The target is a bacterial transcobalamin-like C-terminal domain-containing protein.

Target sequence: MSVSISITGGSSVKVNWTNGMNAQQALELAEESLKEEFIYSLEYYGKSLGYLVNMINETYDTFKSTSTPYFYWEFLVNERPSPTGIDNTILNDGDKITFSFKTYDTSCVSDQIMAKHNRRTV

Starting antibody Fv, with each chain numbered sequentially: VH: QVQLQESGPGLVKPSETLSLTCTVSGGSIRRRFVYWGWIRQPPGKGLEWIGSINYKGTTYYNPSLKSRVTISVDTSKNQFSLKMNSMTAADTAVYYCARELKQEVDDSSKKKLSSLQYWGQGTLVTVSS VL: QSALTQPPSVSGAPGQRVAISCTGSSAYIGADSYVHWYQQLPRTAPKLLIYGSYARSSGVPDRFSGSQSGTSASLVITGLQPEDEADYFCQSYDSSLKVTVFGTGTKVTVL

Co-folded model of the target and the binder:
Amino acid sequence: MSVSISITGGSSVKVNWTNGMNAQQALELAEESLKEEFIYSLEYYGKSLGYLVNMINETYDTFKSTSTPYFYWEFLVNERPSPTGIDNTILNDGDKITFSFKTYDTSCVSDQIMAKHNRRTV
Amino acid sequence: QVQLQESGPGLVKPSETLSLTCTVSGGSIRRRFVYWGWIRQPPGKGLEWIGSINYKGTTYYNPSLKSRVTISVDTSKNQFSLKMNSMTAADTAVYYCARELKQEVDDSSKKKLSSLQYWGQGTLVTVSS
Amino acid sequence: QSALTQPPSVSGAPGQRVAISCTGSSAYIGADSYVHWYQQLPRTAPKLLIYGSYARSSGVPDRFSGSQSGTSASLVITGLQPEDEADYFCQSYDSSLKVTVFGTGTKVTVL
Repeated sequence: MSVSISITGGSSVKVNWTNGMNAQQALELAEESLKEEFIYSLEYYGKSLGYLVNMINETYDTFKSTSTPYFYWEFLVNERPSPTGIDNTILNDGDKITFSFKTYDTSCVSDQIMAKHNRRTV
Repeated sequence: QVQLQESGPGLVKPSETLSLTCTVSGGSIRRRFVYWGWIRQPPGKGLEWIGSINYKGTTYYNPSLKSRVTISVDTSKNQFSLKMNSMTAADTAVYYCARELKQEVDDSSKKKLSSLQYWGQGTLVTVSS
Repeated sequence: QSALTQPPSVSGAPGQRVAISCTGSSAYIGADSYVHWYQQLPRTAPKLLIYGSYARSSGVPDRFSGSQSGTSASLVITGLQPEDEADYFCQSYDSSLKVTVFGTGTKVTVL
């Protein structure tokens, strides 16, 4: 029983799955397994959405820039953008989570992208 | 924050081998999506990338220098090194080590951010008899 | 011959706008690559200024901006300051050959 975690440009890592596990717990197990090879940081986006990743291995979201286009990390479950952050997303056995590093596109609207975009103006 | 420091001799005789070491502090050399590079700059001239290496030993070289360059990594010491054979006066330059980010962007073009994020202070190497 | 060409020098008075071009073949500037920019103050190491053609590095003032179109990239400095007097280099990466290439460099002089 496992879940997999993949990052754009890298191979996936598997971690043990337990009933009730959320995506943040899966990421913590991956961090423990990979040690210094993998670092990340989180930002809180309110109770409903929760925590999102804003940096992996020193690649940062660029929403603080005044220039477009923006680069950002997007959290996906089974190749679909998650409507909730890593702490509010419960995983099933065999789930695949992905952190995808993308260019912001105003035609592609998700709760994650909107929350990150709105944070840049505050 | 990651810091890089070059060390090695400032004077090399013609035809001899240059040997430089870069010590990484404030972060681990064992990082995914990161390469460790060597760049040189002859006095009053531009920047020339020599090559780069990751913590697993995967290495890439400037084709114009490849025949006489070896880059290596020692993860236990958090260091990487440059050897350059058959030095000539034309190789007189400031030698920099740097951390190179290599992050793929998940878009239709699959471009990579391949930037040199942090640089050492540089060390002047003079080739003179 | 360098794969990325920059003007040797540009100049401006304090408060003015200067622009630095970086041109190359589609292998270096185009669909497969981003352009990065470095500032090198006198007798110092280069410092990453702009990455991914558009994004400012941490601590870089918003008077520095970058762009990319076709086989050309541009660095623009608005509100030119005396401390902006430096050498500026563009850089790209050929992912098929795994080669990093720097531009020829541009000296910015503040009059």

All structures and statements about binding here come from computation, not from experiment.

The first design is heavy R31D/R99H/D106L, and computed binding goes down. Both arginines give up salt bridges to target Glu58, and Asp31 brings a negative charge to an acidic patch, which probably hurts. In CDR-H3, Leu106 keeps the backbone hydrogen bond to target Phe101 but loses the bond to Ser100. The starting antibody remains the template, the design on which further changes are made.

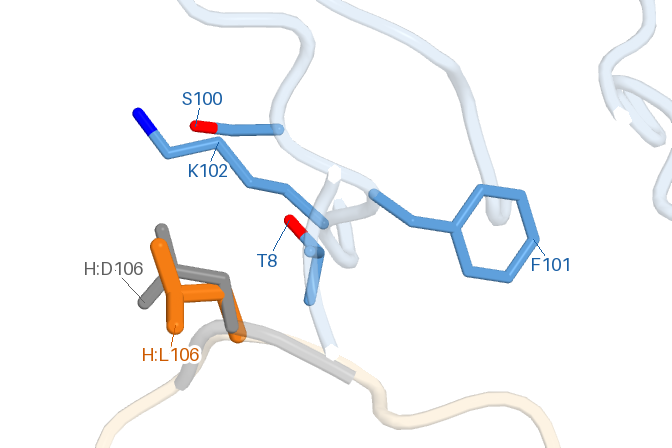
Heavy D106L beside target Thr8, Ser100, Phe101 and Lys102, with the old side chain gray, the new one orange and target residues blue. Here and below, any dashes link polar atoms that lie close in one sampled model; the text counts only contacts that most of the models share.

Heavy R30N with light Y51H leaves computed binding about the same. Arg30 in CDR-H1 forms salt bridges with target Glu36 and Glu37, whereas Asn30 holds no steady contact, so those bridges appear dispensable here. Light position 51 only grazes target Thr62 either way. The template stays.

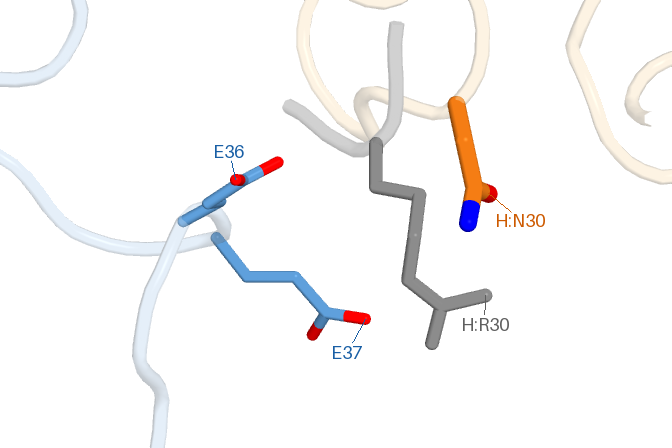
Heavy R30N near target Glu36 and Glu37.

With heavy R32L and light Y34M, computed binding again holds level. Leu32 loses the salt bridge to target Glu37 and the contact with Leu34, but keeps its backbone hydrogen bonds to Glu37 and Asn57. The main chain may matter more here than the charge. Light Met34 lies against target Phe71 as the tyrosine does. Neither change is kept.

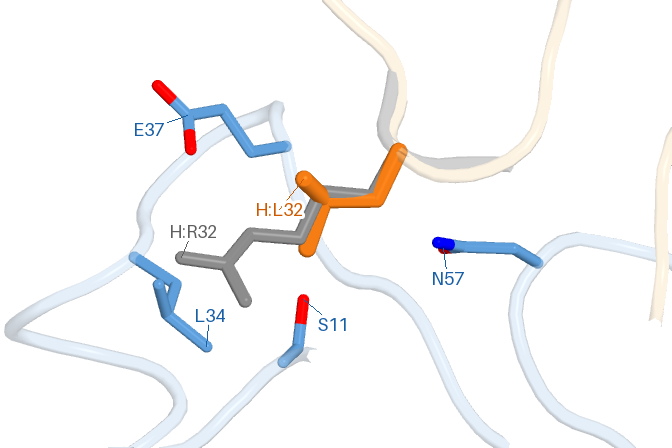
Heavy R32L among target Ser11, Leu34, Glu37 and Asn57.

Heavy R30Y/V105A/L113G sends computed binding sharply down. In the template, Val105 sits against target Phe71, Phe101 and Lys102, and Leu113 also meets Phe101. Shrinking both plausibly strips hydrophobic cover from those rings, though Arg30's salt bridges go too. The design has no reliable modelled placement, so its contacts cannot be read, and it is dropped.

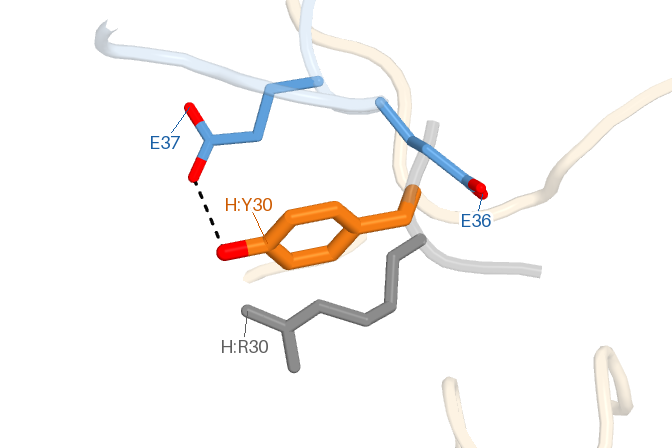
Heavy R30Y with target Glu36 and Glu37.

For heavy R31N/V105P with light Y51F, computed binding goes far down. Again the complex is too uncertain to inspect. Asparagine lacks the reach and charge that link Arg31 to target Glu58, and proline could distort CDR-H3 where Val105 meets the target's aromatic rings. Neither explanation is isolated, and the template is unchanged.

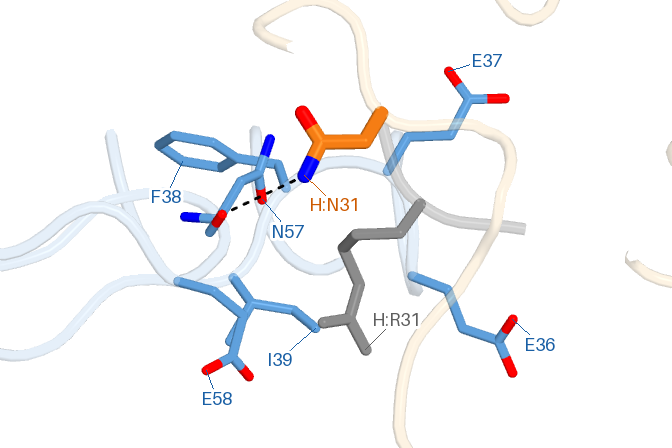
Heavy R31N alongside target Glu36, Glu37, Ile39, Asn57 and Glu58.

Heavy R31S/D106T with light G52V brings computed binding down. Ser31 touches target Glu37 but replaces none of the arginine's contacts with Glu36, Ile39, Asn57 and Glu58, and neighboring Arg30 lets go of Glu36. Thr106 preserves the hydrogen bonds to target Ser100 and Phe101, while light Val52 gains packing on Phe71. Position 31 is therefore the likeliest cause, and the design is set aside.

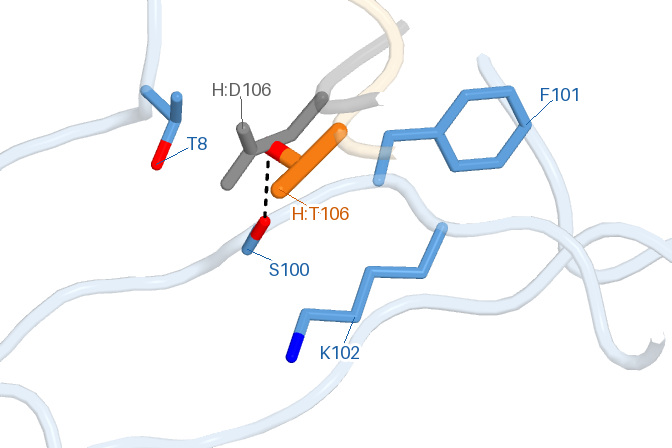
Heavy D106T next to target Thr8, Ser100, Phe101 and Lys102.

Computed binding is essentially unchanged by heavy R31W/F33Y/R99Q. Both salt bridges to target Glu58 disappear, yet Trp31 rests on Ile39 and Glu58, and Gln99 still touches Glu58. Tyr33 adds a hydrogen bond to the backbone of target Gly10. A large ring at 31 may stand in for arginine's packing, or the new bond may offset a loss. The template stays.

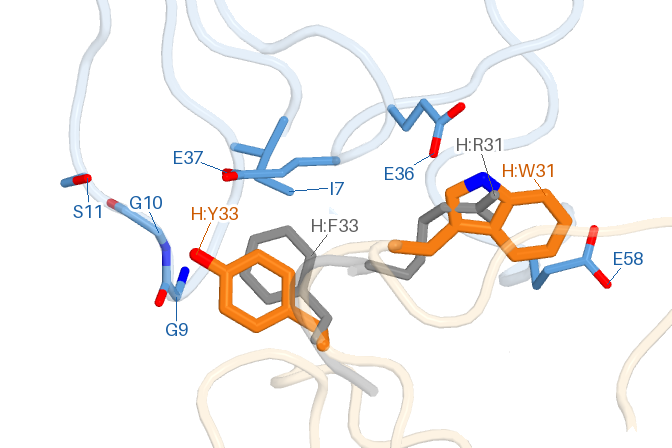
Heavy R31W/F33Y with target Ile7, Gly9, Gly10, Glu36, Glu37 and Glu58.

Heavy R32Q/V34Y with light A55V makes computed binding go up. Gln32 sheds the salt bridge to target Glu37 but retains its backbone bonds. Heavy Tyr34 reaches a surface that valine does not, lying against target Asn57 and hydrogen bonding to Glu58. In CDR-L2, Ala55 only brushes target Thr62, while the larger Val55 packs against Thr62 and Phe71. Either new contact site could contribute, and this design becomes the template.

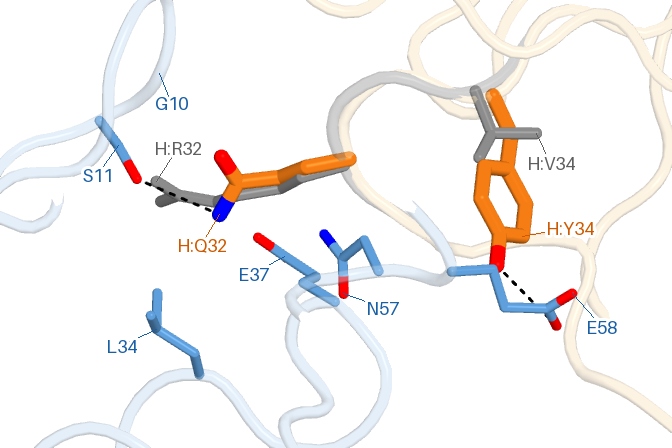
Heavy R32Q/V34Y amid target Ser11, Leu34, Glu37, Asn57 and Glu58.

Under heavy L101F with light V55I/R56Y, computed binding goes down steeply. Light Ile55 keeps target Phe71 but loses Thr62, and Tyr56 trades a hydrogen bond to Thr66 for packing on Ser67. The new CDR-H3 phenylalanine presses on target Thr59, while heavy Phe33 replaces heavy Gln103 against target Trp73. That rearrangement may reflect crowding. The changes are discarded.

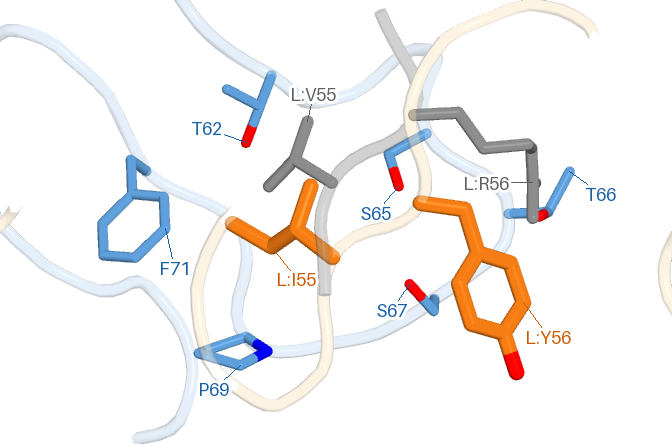
Light V55I/R56Y near target Thr62, Thr66, Ser67 and Phe71.

Heavy R31K/L101F/L113F also takes computed binding far down, leaving the template in place. Lys31 keeps the bond to the target Glu36 backbone but loses Glu37 and Ile39. Phe113 touches the same target rings as leucine. With phenylalanine at heavy 101, Phe33 again takes over from Gln103 at target Trp73. The repetition casts suspicion on L101F, although it is never tested alone.

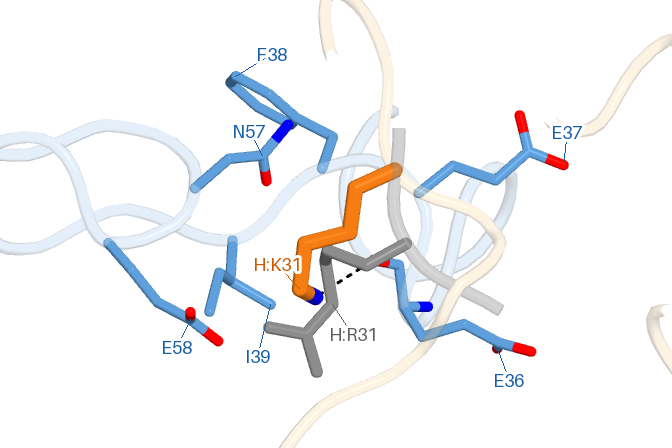
Heavy R31K beside target Glu36, Glu37, Ile39 and Asn57.

Heavy Q32R/Y34V/K102N produces no clear shift in computed binding. Arg32 recovers its salt bridge to target Glu37, Val34 loses Asn57 and Glu58, and heavy position 102 has no steady contact before or after. Since two of the three adopted changes are reversed, light Val55 may account for much of the earlier gain, though K102N clouds the comparison. The template keeps Gln32 and Tyr34.

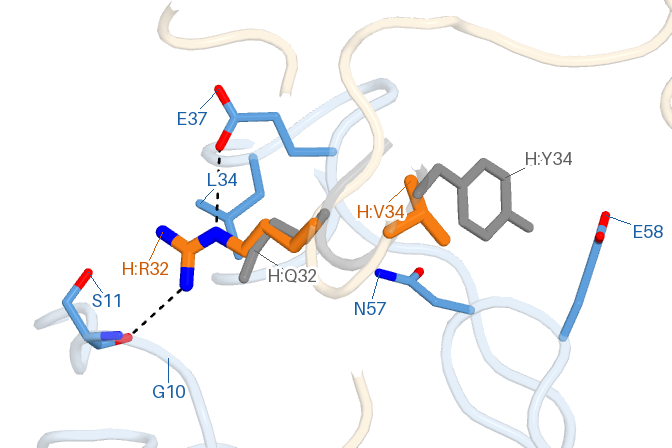
Heavy Q32R/Y34V with target Ser11, Leu34, Glu37, Asn57 and Glu58.

With heavy K112V and light Y34F, computed binding goes up. Heavy position 112 makes no steady contact in either form, and light Phe34 packs against target Phe71 just as tyrosine does. Elsewhere, heavy Gln32 gains a hydrogen bond to the target Ser11 backbone, while heavy Leu113 leaves Phe71 and Phe101. These contacts do not readily explain the gain. Both changes enter the template.

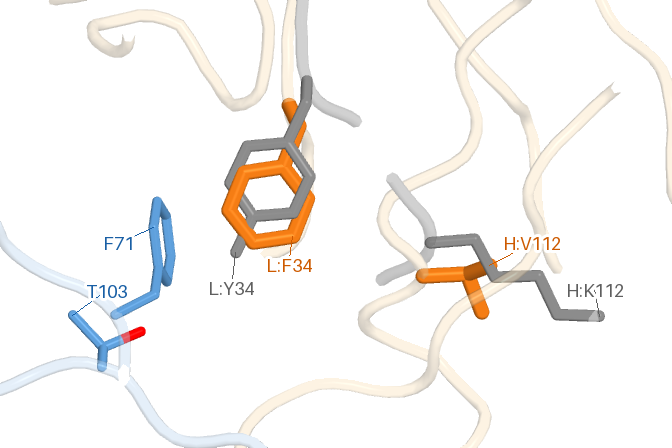
Light Y34F and heavy K112V with target Phe71 and Thr103.

Heavy Q32R/F33Y/Y34V drives computed binding down by a wide margin. Arg32 regains target Glu37 as a salt bridge partner but lacks the bond to Ser11, and Val34 gives up the hydrogen bonds to Asn57 and Glu58. Tyr33 loses Gly9 and does not form its earlier bond to Gly10. Each change has appeared in a neutral design, so the damage probably depends on the combination or the newer template, which is retained.

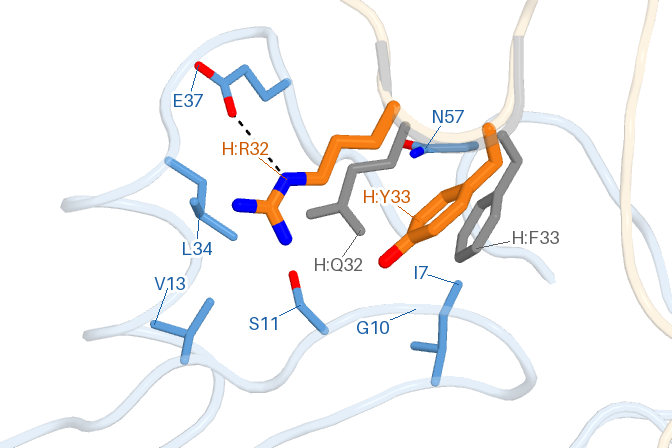
Heavy Q32R/F33Y among target Ile7, Gly10, Ser11, Leu34, Glu37 and Asn57.

Computed binding stays about level for heavy E104L with light F34M. Glu104 rests against target Gly9, whereas leucine only skims Thr8, Gly9 and Phe101. Light Met34 likewise has just a faint contact with target Phe71. Both contacts seem able to loosen at little cost, and the template stands.

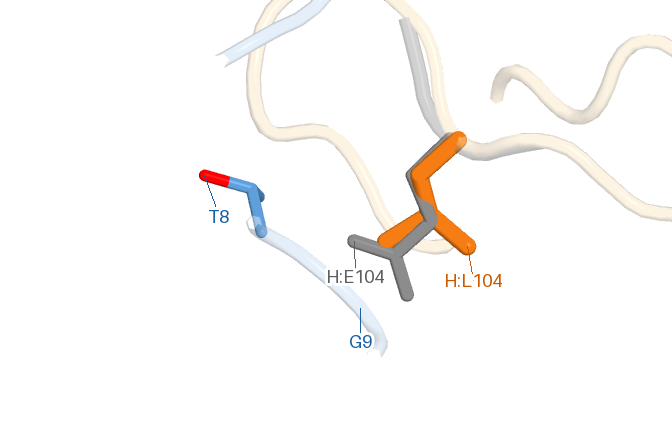
Heavy E104L next to target Thr8 and Gly9.

Heavy Y34F/Y118Q makes little difference to computed binding. Phe34 still lies on target Asn57 but loses the hydrogen bonds to Asn57 and Glu58, and Gln118 drops a marginal contact with Glu58. Heavy Arg31 now forms a salt bridge with that glutamate, perhaps compensating. The hydroxyl at heavy 34 thus looks optional, though the template retains it.

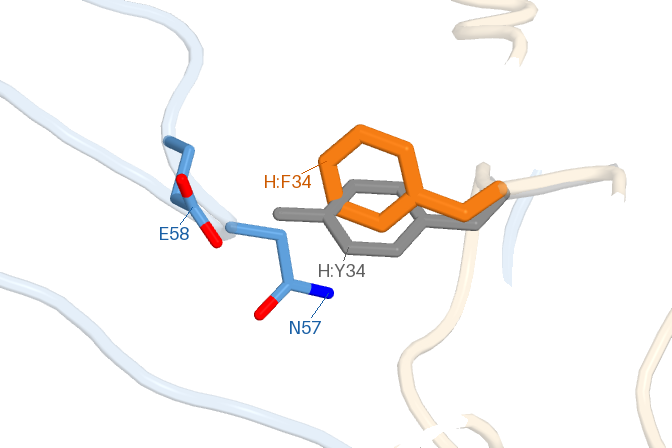
Heavy Y34F beside target Asn57 and Glu58.

After heavy S28Y/V105Q with light Y51S, computed binding goes down. Tyr28 touches target Glu36 as serine does, and light Ser51 loses only a glancing contact. Gln105 keeps target Phe71 and gains a hydrogen bond to Thr103, but leaves Phe101 and Lys102, while light Phe34 slips off Phe71. A polar side chain probably suits this aromatic patch poorly, and the design is not adopted.

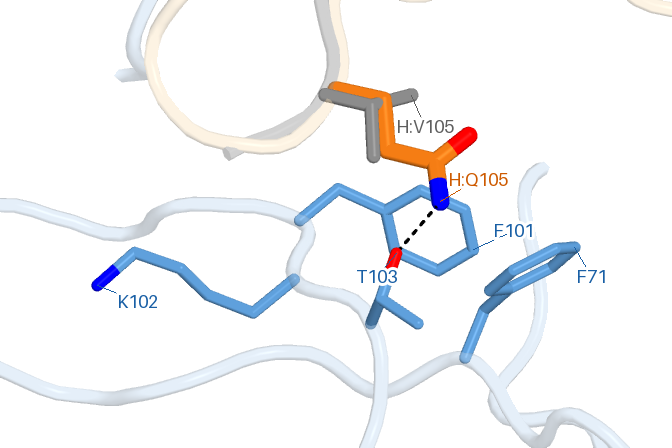
Heavy V105Q with target Phe71, Phe101, Lys102 and Thr103.

The best design overall carries heavy R32Q/V34Y/K112V and light Y34F/A55V. Its computed binding is far above that of the start, and its interface is predicted with confidence.

Final sequence: VH: QVQLQESGPGLVKPSETLSLTCTVSGGSIRRQFYYWGWIRQPPGKGLEWIGSINYKGTTYYNPSLKSRVTISVDTSKNQFSLKMNSMTAADTAVYYCARELKQEVDDSSKKVLSSLQYWGQGTLVTVSS VL: QSALTQPPSVSGAPGQRVAISCTGSSAYIGADSFVHWYQQLPRTAPKLLIYGSYVRSSGVPDRFSGSQSGTSASLVITGLQPEDEADYFCQSYDSSLKVTVFGTGTKVTVL

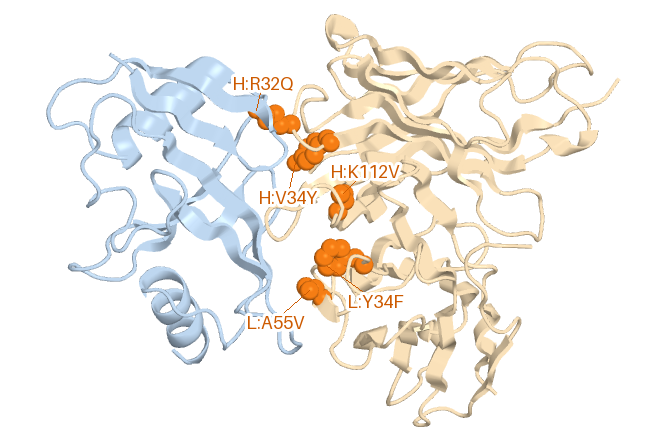
The whole final complex, with the target pale blue, the binder pale orange and side chains that differ from the start as orange spheres.

The predictions favor a binder that covers two regions of this target, though every lesson comes from changes made in groups. At the acidic region around target Glu36, Glu37 and Glu58, CDR-H1 does best with a large residue at heavy 31, arginine or possibly tryptophan. Heavy 32 supplies backbone hydrogen bonds and need not be charged. Phenylalanine at heavy 33 covers target Ile7 through Gly10, and an aromatic ring at heavy 34 reaches Asn57. Individual salt bridges often prove expendable.

At the aromatic region around target Phe71 and Phe101, the predictions favor compact hydrophobic side chains: valine at heavy 105 and light 55, supported by phenylalanine at light 34. Heavy Asp106 and Asp107 add polar contacts along target Ser100 to Thr103, and light Arg56 bonds to Thr66. The choices to avoid, judging by the designs whose computed binding falls, are short polar residues or lysine at heavy 31, phenylalanine at heavy 101, and alanine, proline or glutamine at heavy 105.